Scientist: The target is an ImmA/IrrE family metallo-endopeptidase from Actinomyces.

Target sequence: MPRPTLDALLSHCEAQGVAVTWAPLPAGWEGAWHRRRRTIYLDPCLADWQAVPVLLHEMTHAHLDHDGHQGPAVERRIDEAVARTLLDHHQVARAEAAVGHHLGALAAELDVPVWVIEAWHRTLRAGRHMEGLRQVPPPA

Starting minibinder: MSLSRSETSEWLRRLYGSEEFYNLIYGDDDDDDDDDDEEIERAKRSNEYSIFSAEEIEQVSFWSRDQRRRRRR

Modelled complex:
């Protein structure tokens, strides 16, 4: 499954009137969305492969027009949507066969942060209704 | 393997317009939702070098590593 690049996501945000900027954030924060400013903020310390999942997370807030912090359940569900966007069952199964089930090894093999793998596993517990999200393929 | 800019934009438009996506985000919650007051207050205390004022910290939707380590309430 091909993935969006950071550059392609930034281009999409620009087309939607959403600014993306890198700036120091409170400790532990990697991204933020400010509705009134229509601006996504990213931690400047993130490498591109780390930034892509975080940017997708913030773009979800922007698309849903969220104003202020959402509760933990909404945050978890957005992480799950990001994971289902970046990973598929075949890709994960091949990675598990190659490197086992340790989260750090899987993250390195799949080239995503550990939190994406954790969110992926939660979607498996949620069952098959999540399969529909993968049925939205890239453009024909 | 990566998508082109145009492929990415079309894919996002289709994803964000899908009912499955909306239902994933706003589907049934099976966990308690707690207020994030402690996370927000911690951010205000650690805000010395961030671009956000204390008021702005309450105005943003944010991604935090500490929030992810608290998966169950």
């Amino acid at each position: 499954m091909p993935r969006p690049t950071l550059d392609a996501l930034l281009s999409h945000c620009e087309a939607q009137g959403v600014a993306v900027t890198w700036a120091p954030l409170p400790a532990g924060w990697e991204g933020a969305w400010h509705r009134r400013r229509r601006t996504i903020y990213l931690d400047p310390c993130l490498a591109d492969w780390q930034a892509v999942p975080v940017l997708l997370h913030e773009m979800t807030h922007a698309h849903l027009d969220h104003d202020g912090h959402q509760g933990p359940a909404v945050e978890r569900r957005i992480d799950e949507a990001v994971a289902r966007t970046l990973l598929d069952h075949h890709q994960v199964a091949r990675a598990e066969a190659a490197v086992g089930h340790h989260l750090g090894a899987l993250a390195a093999e799949l080239d995503v942060p550990v939190w994406v793998i954790e969110a992926w596993h939660r979607t498996l517990r949620a069952g098959r209704h999540m399969e529909g999200l993968r049925q939205v393929p890239p453009p024909a | 393997m990566s998508l082109s800019r145009s492929e990415t934009s079309e894919w996002l438009r289709r994803l964000y317009g899908s009912e499955e996506f909306y239902n994933l985000i706003y589907g049934d919650d099976d966990d308690d939702d707690d207020d994030d007051d402690e996370e927000i207050e911690r951010a205000k205390r650690s805000n010395e070098y961030s671009i956000f004022s204390a008021e702005e910290i309450e105005q943003v939707s944010f991604w935090s590593r500490d929030q992810r380590r608290r998966r169950r309430r």

Colleague: All structures here, and the effects of every sequence change, are computed predictions rather than measurements.

Scientist: Suppose the first trial puts Asn47→Phe and Ser64→His into the binder. Is that a predicted upgrade?

Colleague: No, more of a wash. Loop residue Asn47 only grazes the target's Pro26, and phenylalanine finds no steady partner. Histidine, like serine, just brushes the target's Gly28 and Trp29. The starting sequence remains the working design.

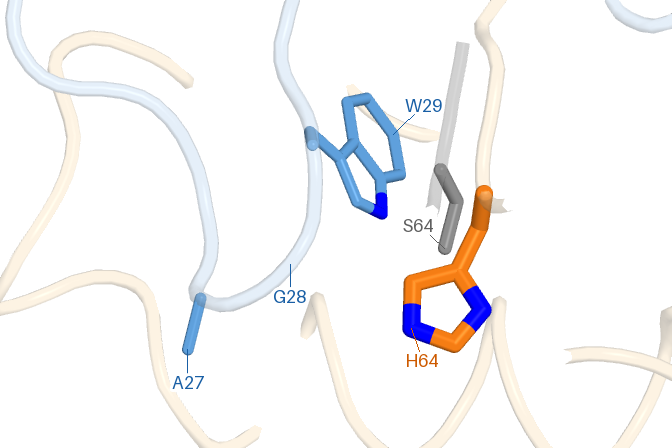
Ser64→His near target Ala27, Gly28 and Trp29, with the old side chain gray, the new one orange and the target blue. In every panel, a dashed line is a polar contact in that particular model; the text follows the consensus of the predictions, so the two can differ.

Scientist: Does Glu56→Lys weaken predicted binding?

Colleague: Yes, it does. This helical glutamate forms a salt bridge with the target's Arg37. Lysine gains a hydrogen bond to target Tyr41 but puts a positive charge beside that arginine, probably trading attraction for repulsion.

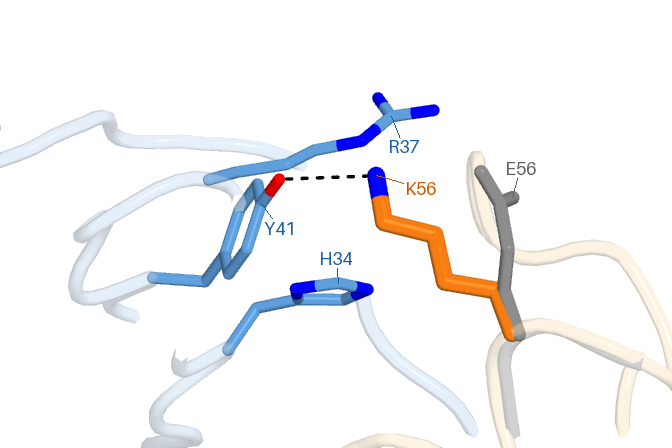
Glu56→Lys with target His34, Arg37 and Tyr41.

Scientist: Pick the word for modelled binding with Ser50→Glu: stronger or weaker?

Colleague: Weaker. The small loop serine nestles against the target's Leu25 and Pro26, whereas glutamate holds no steady contact. The binder's Ile51 also loses its backbone hydrogen bond to target Pro24. A longer, charged side chain seems ill suited to this nonpolar patch.

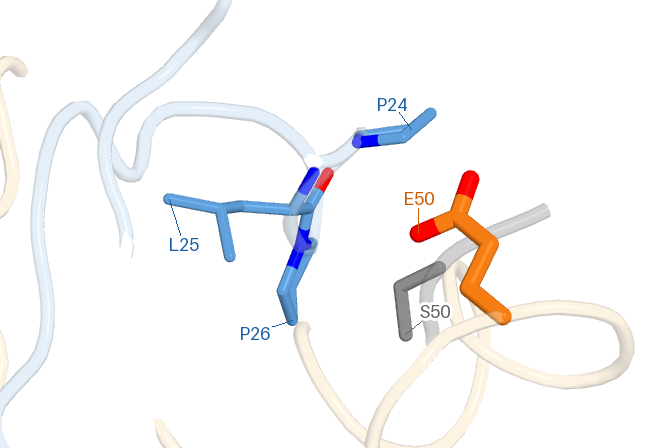
Ser50→Glu with target Pro24, Leu25 and Pro26.

Scientist: Would Leu24→Tyr make a stronger or weaker candidate?

Colleague: Stronger, by prediction, and it becomes the working design. Leucine, in the second helix, touches the target's Ala81 and Met130. Tyrosine keeps Met130, lies against Arg77, Glu80 and Arg128, and hydrogen-bonds to the last two. A ring with a polar tip plausibly suits these long, charged neighbours.

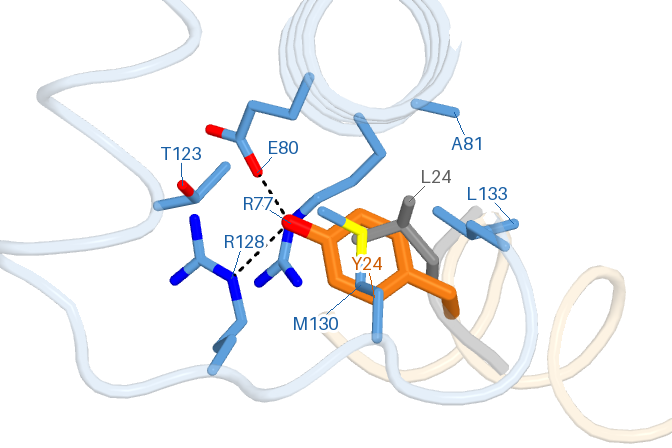
Leu24→Tyr among target residues including Arg77, Glu80, Ala81, Arg128 and Met130.

Scientist: Describe the change in predicted affinity from Ser2→Ala.

Colleague: It holds steady, so serine stays. Either residue at the binder's tip only skims the target's Pro2, Arg3 and Thr5.

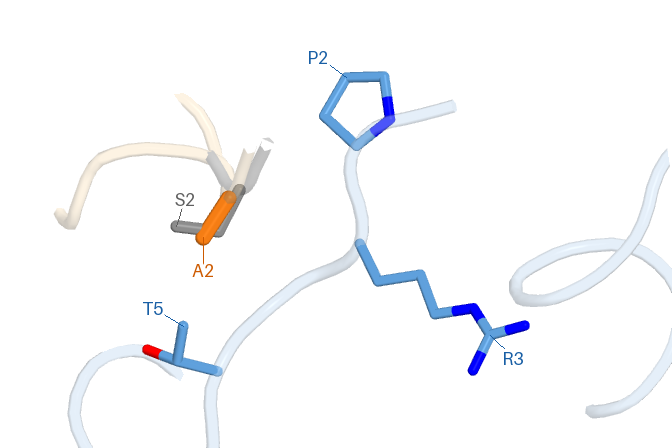
Ser2→Ala near target Pro2, Arg3 and Thr5.

Scientist: If the Phe52→Trp variant were built, would it beat the working design?

Colleague: Probably not; it is predicted to fall short. This loop phenylalanine sits among the target's Leu25, Pro26, Trp29, Ala32 and Tyr41. Tryptophan loses Trp29 and hydrogen-bonds to the target's Pro24 backbone, while the binder's Ile51 loses its own bond there. The larger ring may unsettle a snug fit.

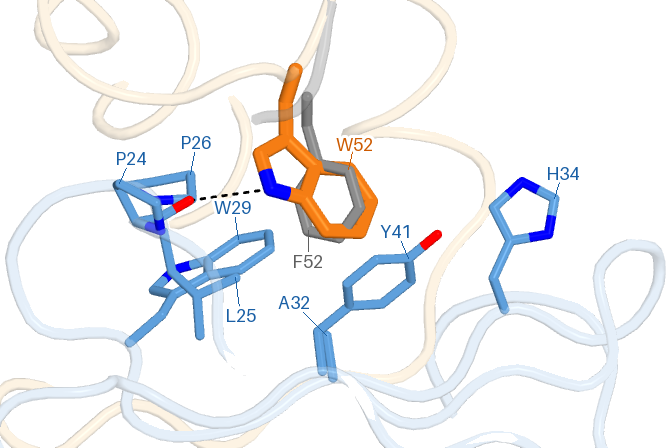
Phe52→Trp with target residues including Pro24, Pro26, Trp29 and Tyr41.

Scientist: Suppose Ser9→Arg and Glu10→His go into the first helix. Is that an upgrade?

Colleague: No, the prediction is about even, and neither is kept. Arginine gives up serine's hydrogen bond to the target's His12, while histidine rests against target Pro139 as glutamate does. A new salt bridge from binder Asp29 to target Arg76 may offset the loss.

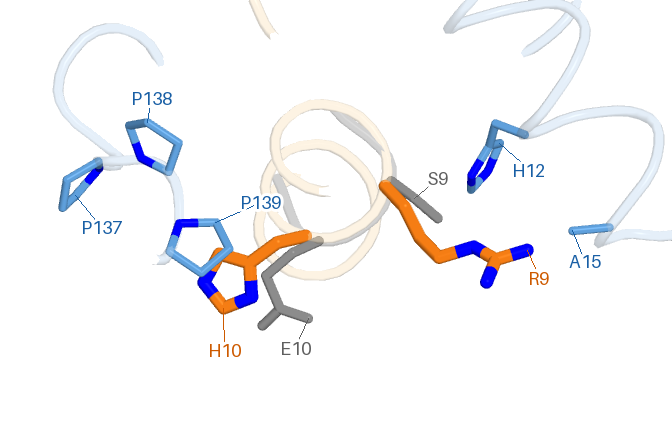
Ser9→Arg and Glu10→His near target His12, Ala15 and Pro137 to Pro139.

Scientist: Does Phe62→Leu make it a weaker binder?

Colleague: Yes, weaker in the model. Phe62, in the binder's strand, contacts the target's Trp29 and His69, with a backbone hydrogen bond to the latter. Leucine retains only Trp29, suggesting that the broad ring helps span both.

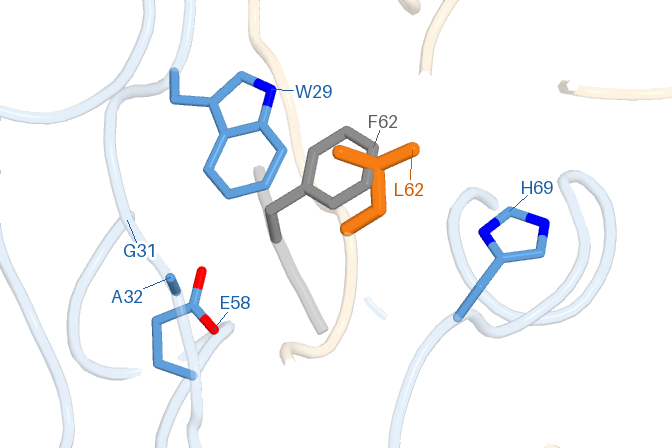
Phe62→Leu with target residues including Trp29 and His69.

Scientist: Stronger or weaker for Asp28→Tyr with Trp63→Phe?

Colleague: Predicted stronger, and the working design takes both. Loop position 28 trades a salt bridge with target Arg77 for a backbone hydrogen bond to it. In the strand, phenylalanine keeps tryptophan's backbone pairing with target Glu30 and Gly31 and its contacts with His57 and Trp115. It loses a hydrogen bond to Asp79 but reaches Val54. The smaller ring may settle better, though neither replacement can be credited alone.

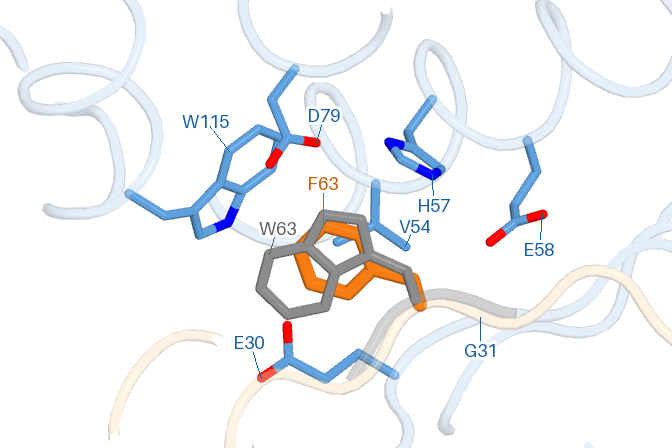
Trp63→Phe with target residues including Glu30, Gly31, Val54, His57 and Trp115.

Scientist: Would Leu12→Tyr with Val60→His be a stronger or weaker candidate?

Colleague: Far weaker, the prediction says. In the first helix, tyrosine keeps leucine's contact with target His12 and adds a hydrogen bond to His63. Just before the strand, valine fits against the target's Trp29, Ala32, Trp33 and His34, and histidine loses both tryptophans. The whole binder shifts. A polar ring may fit valine's niche poorly, but either replacement could be responsible.

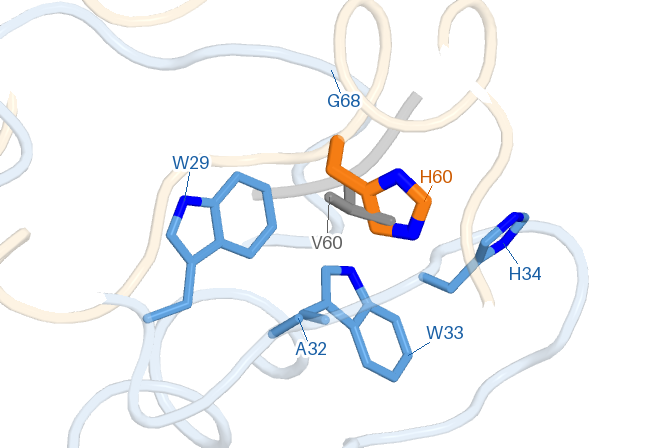
Val60→His with target residues including Trp29, Ala32, Trp33 and His34.

Scientist: What does Ser64→Thr do to predicted affinity?

Colleague: It falls. Threonine makes closer contact than serine, hydrogen-bonding to the target's Gly28 backbone and touching Trp29, so the local contacts don't explain it. The binder's Arg68 does lose a salt bridge with target Glu75, which may contribute.

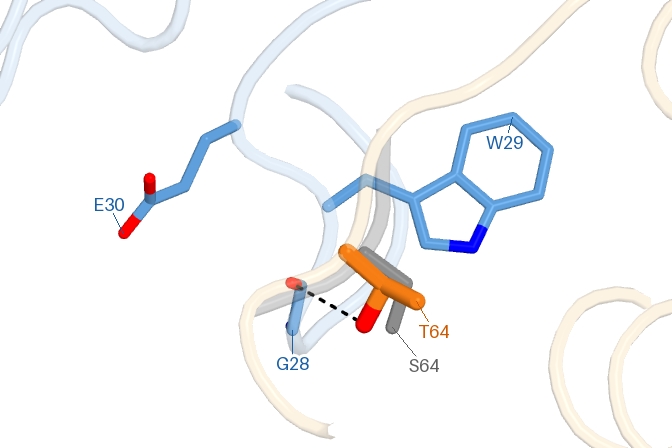
Ser64→Thr with target Gly28, Trp29 and Glu30.

Scientist: If built, would Met1→Phe with Arg65→Lys beat the working design?

Colleague: Probably not; it is expected to bind less well. The first residue hardly meets the target either way. In the last helix, lysine keeps arginine's backbone bond to target Gly28 but loses the salt bridge with Glu30. Its shorter reach is a plausible cause, though the pair isn't separated.

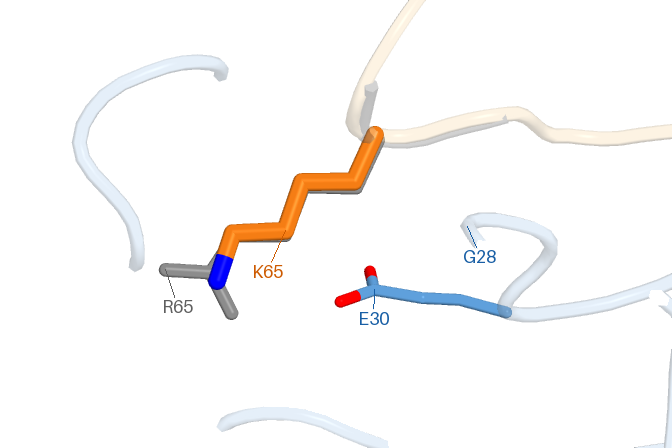
Arg65→Lys with target Gly28 and Glu30.

Scientist: Suppose someone swaps in Leu15→Thr. Is that a predicted upgrade?

Colleague: No, roughly a tie, so leucine stays. In the first helix it lightly brushes the target's Thr85 and Leu133. Threonine leans on Leu133, apparently to little effect.

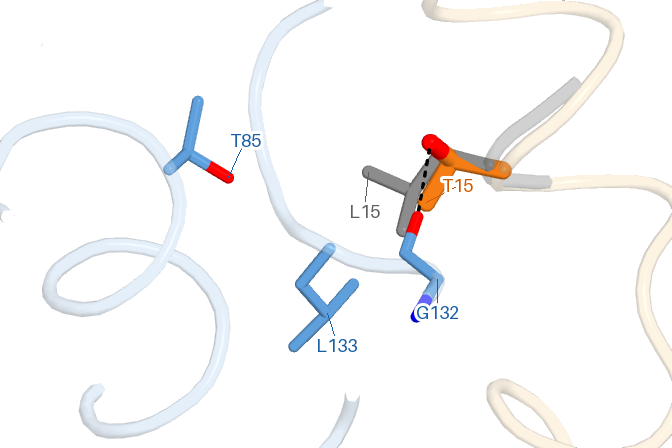
Leu15→Thr with target Thr85, Gly132 and Leu133.

Scientist: Does Thr8→Glu weaken modelled binding?

Colleague: Yes. Threonine tucks the first helix against the target's Pro4 and Ala8, while glutamate finds no lasting contact. Nearby, binder Leu3 loses its backbone bond to target Arg3, and binder Arg5 its salt bridge with target Asp7. A long, charged side chain probably loosens this close approach.

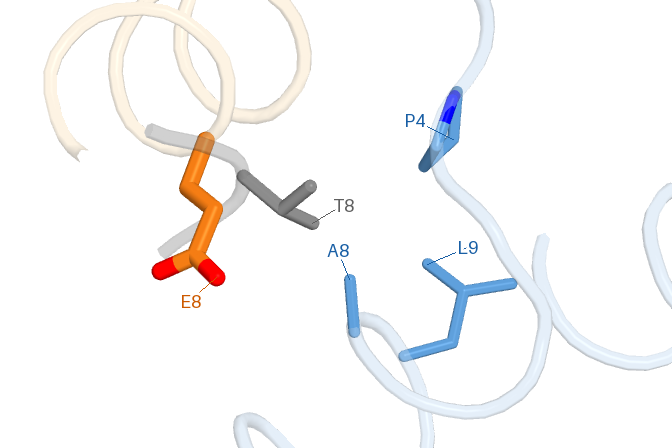
Thr8→Glu with target Pro4, Ala8 and Leu9.

Scientist: Pick the word for Asp30→Tyr with Ser61→Leu: stronger or weaker?

Colleague: Much weaker, as predicted binding goes. Tyrosine forfeits the loop aspartate's salt bridge with target Arg76. In the strand, leucine keeps the backbone pairing with target Trp33 and touches more residues, but loses serine's hydrogen bond to the Gly68 backbone. The binder's Val60 also loses its backbone bond to target His69. Crowding is plausible, but the blame can't be divided.

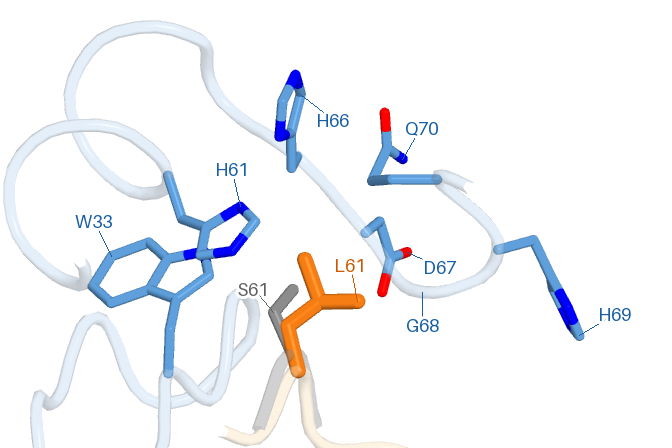
Ser61→Leu with target residues including Trp33, His61, Gly68 and His69.

Scientist: Would Ser2→Ala, on the present working design, be a stronger or weaker candidate?

Colleague: Neither; it again looks equivalent in prediction and isn't kept. Both residues remain at the fringe of the target's Pro2, Arg3 and Thr5.

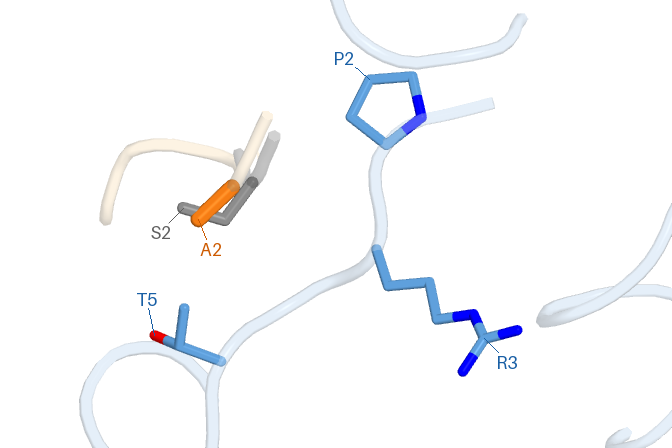
Ser2→Ala beside target Pro2, Arg3 and Thr5.

Scientist: Describe the change in predicted affinity from Trp11→Leu.

Colleague: It rises, and leucine joins the working design. Tryptophan, in the first helix, lies against the target's Pro4 and Thr85, whereas leucine touches Arg134. Binder Asp31 also gains a salt bridge with target Arg76. Less bulk may let the binder settle differently, but the contacts give no clear explanation.

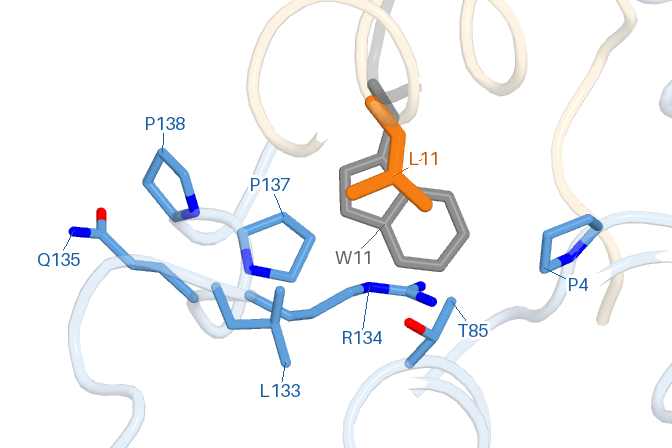
Trp11→Leu with target residues including Pro4, Thr85 and Arg134.

Scientist: If built, would Arg5→Val with Arg68→Phe beat the working design?

Colleague: Probably not; predicted binding drops. Valine keeps contact with target Ala8 but loses Arg5's salt bridge with Asp7. In the last helix, Arg68 pairs with the target's Glu75 and Asp79 and touches Trp115, and phenylalanine keeps none of that. Lost charge pairing is the likely cost, though each replacement's share is unknown.

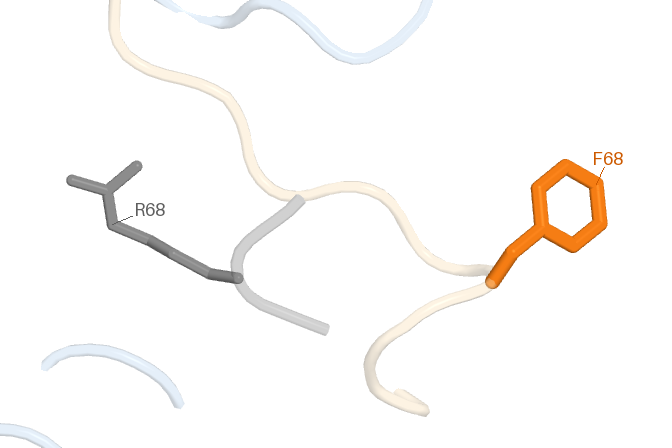
Arg68→Phe, with the old binder laid onto the new pose and no target residue close enough to draw.

Scientist: Which design comes out best overall?

Colleague: The one carrying Leu24→Tyr, Asp28→Tyr, Trp63→Phe and Trp11→Leu. It is predicted to bind far better than the start, with a confidently modelled interface.

Final sequence: MSLSRSETSELLRRLYGSEEFYNYIYGYDDDDDDDDDEEIERAKRSNEYSIFSAEEIEQVSFFSRDQRRRRRR

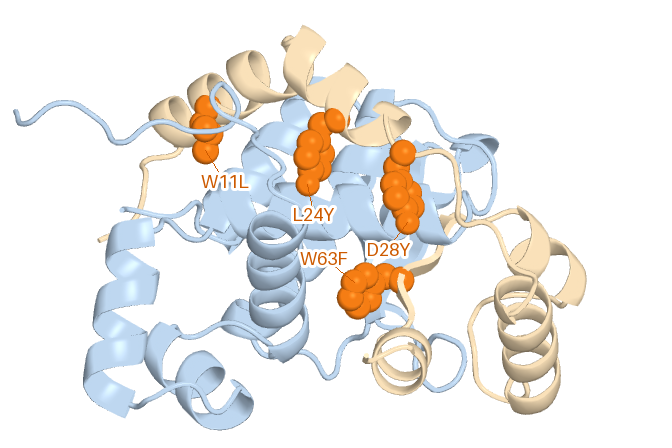
The final complex, with the target pale blue, the binder pale orange and side chains that differ from the start as orange spheres.

Scientist: So what does this target want from a binder?

Colleague: The predictions favor a close fit around the target's Trp29 to His34, supplied by binder residues 60 to 63 and their backbone hydrogen bonds. Phenylalanine beats leucine at binder position 62, and tryptophan at nearby 52. Paired trials also point, less certainly, to compact Val60 and Ser61 and to Phe63.

Elsewhere on the binder, they favor Tyr24 against the target's Arg77, Glu80 and Met130, leucine over tryptophan at 11, serine over threonine at 64, and small, uncharged residues at 8 and 50. Charges should complement the target: Glu56 facing its Arg37 and, on evidence from paired replacements, arginines at 5, 65 and 68 facing its acidic residues.

They disfavor like charges side by side, glutamate against nonpolar patches and extra bulk in snug sites. Added contacts alone don't ensure better predicted binding, and the replacements tried at peripheral positions such as 2 and 15 change little.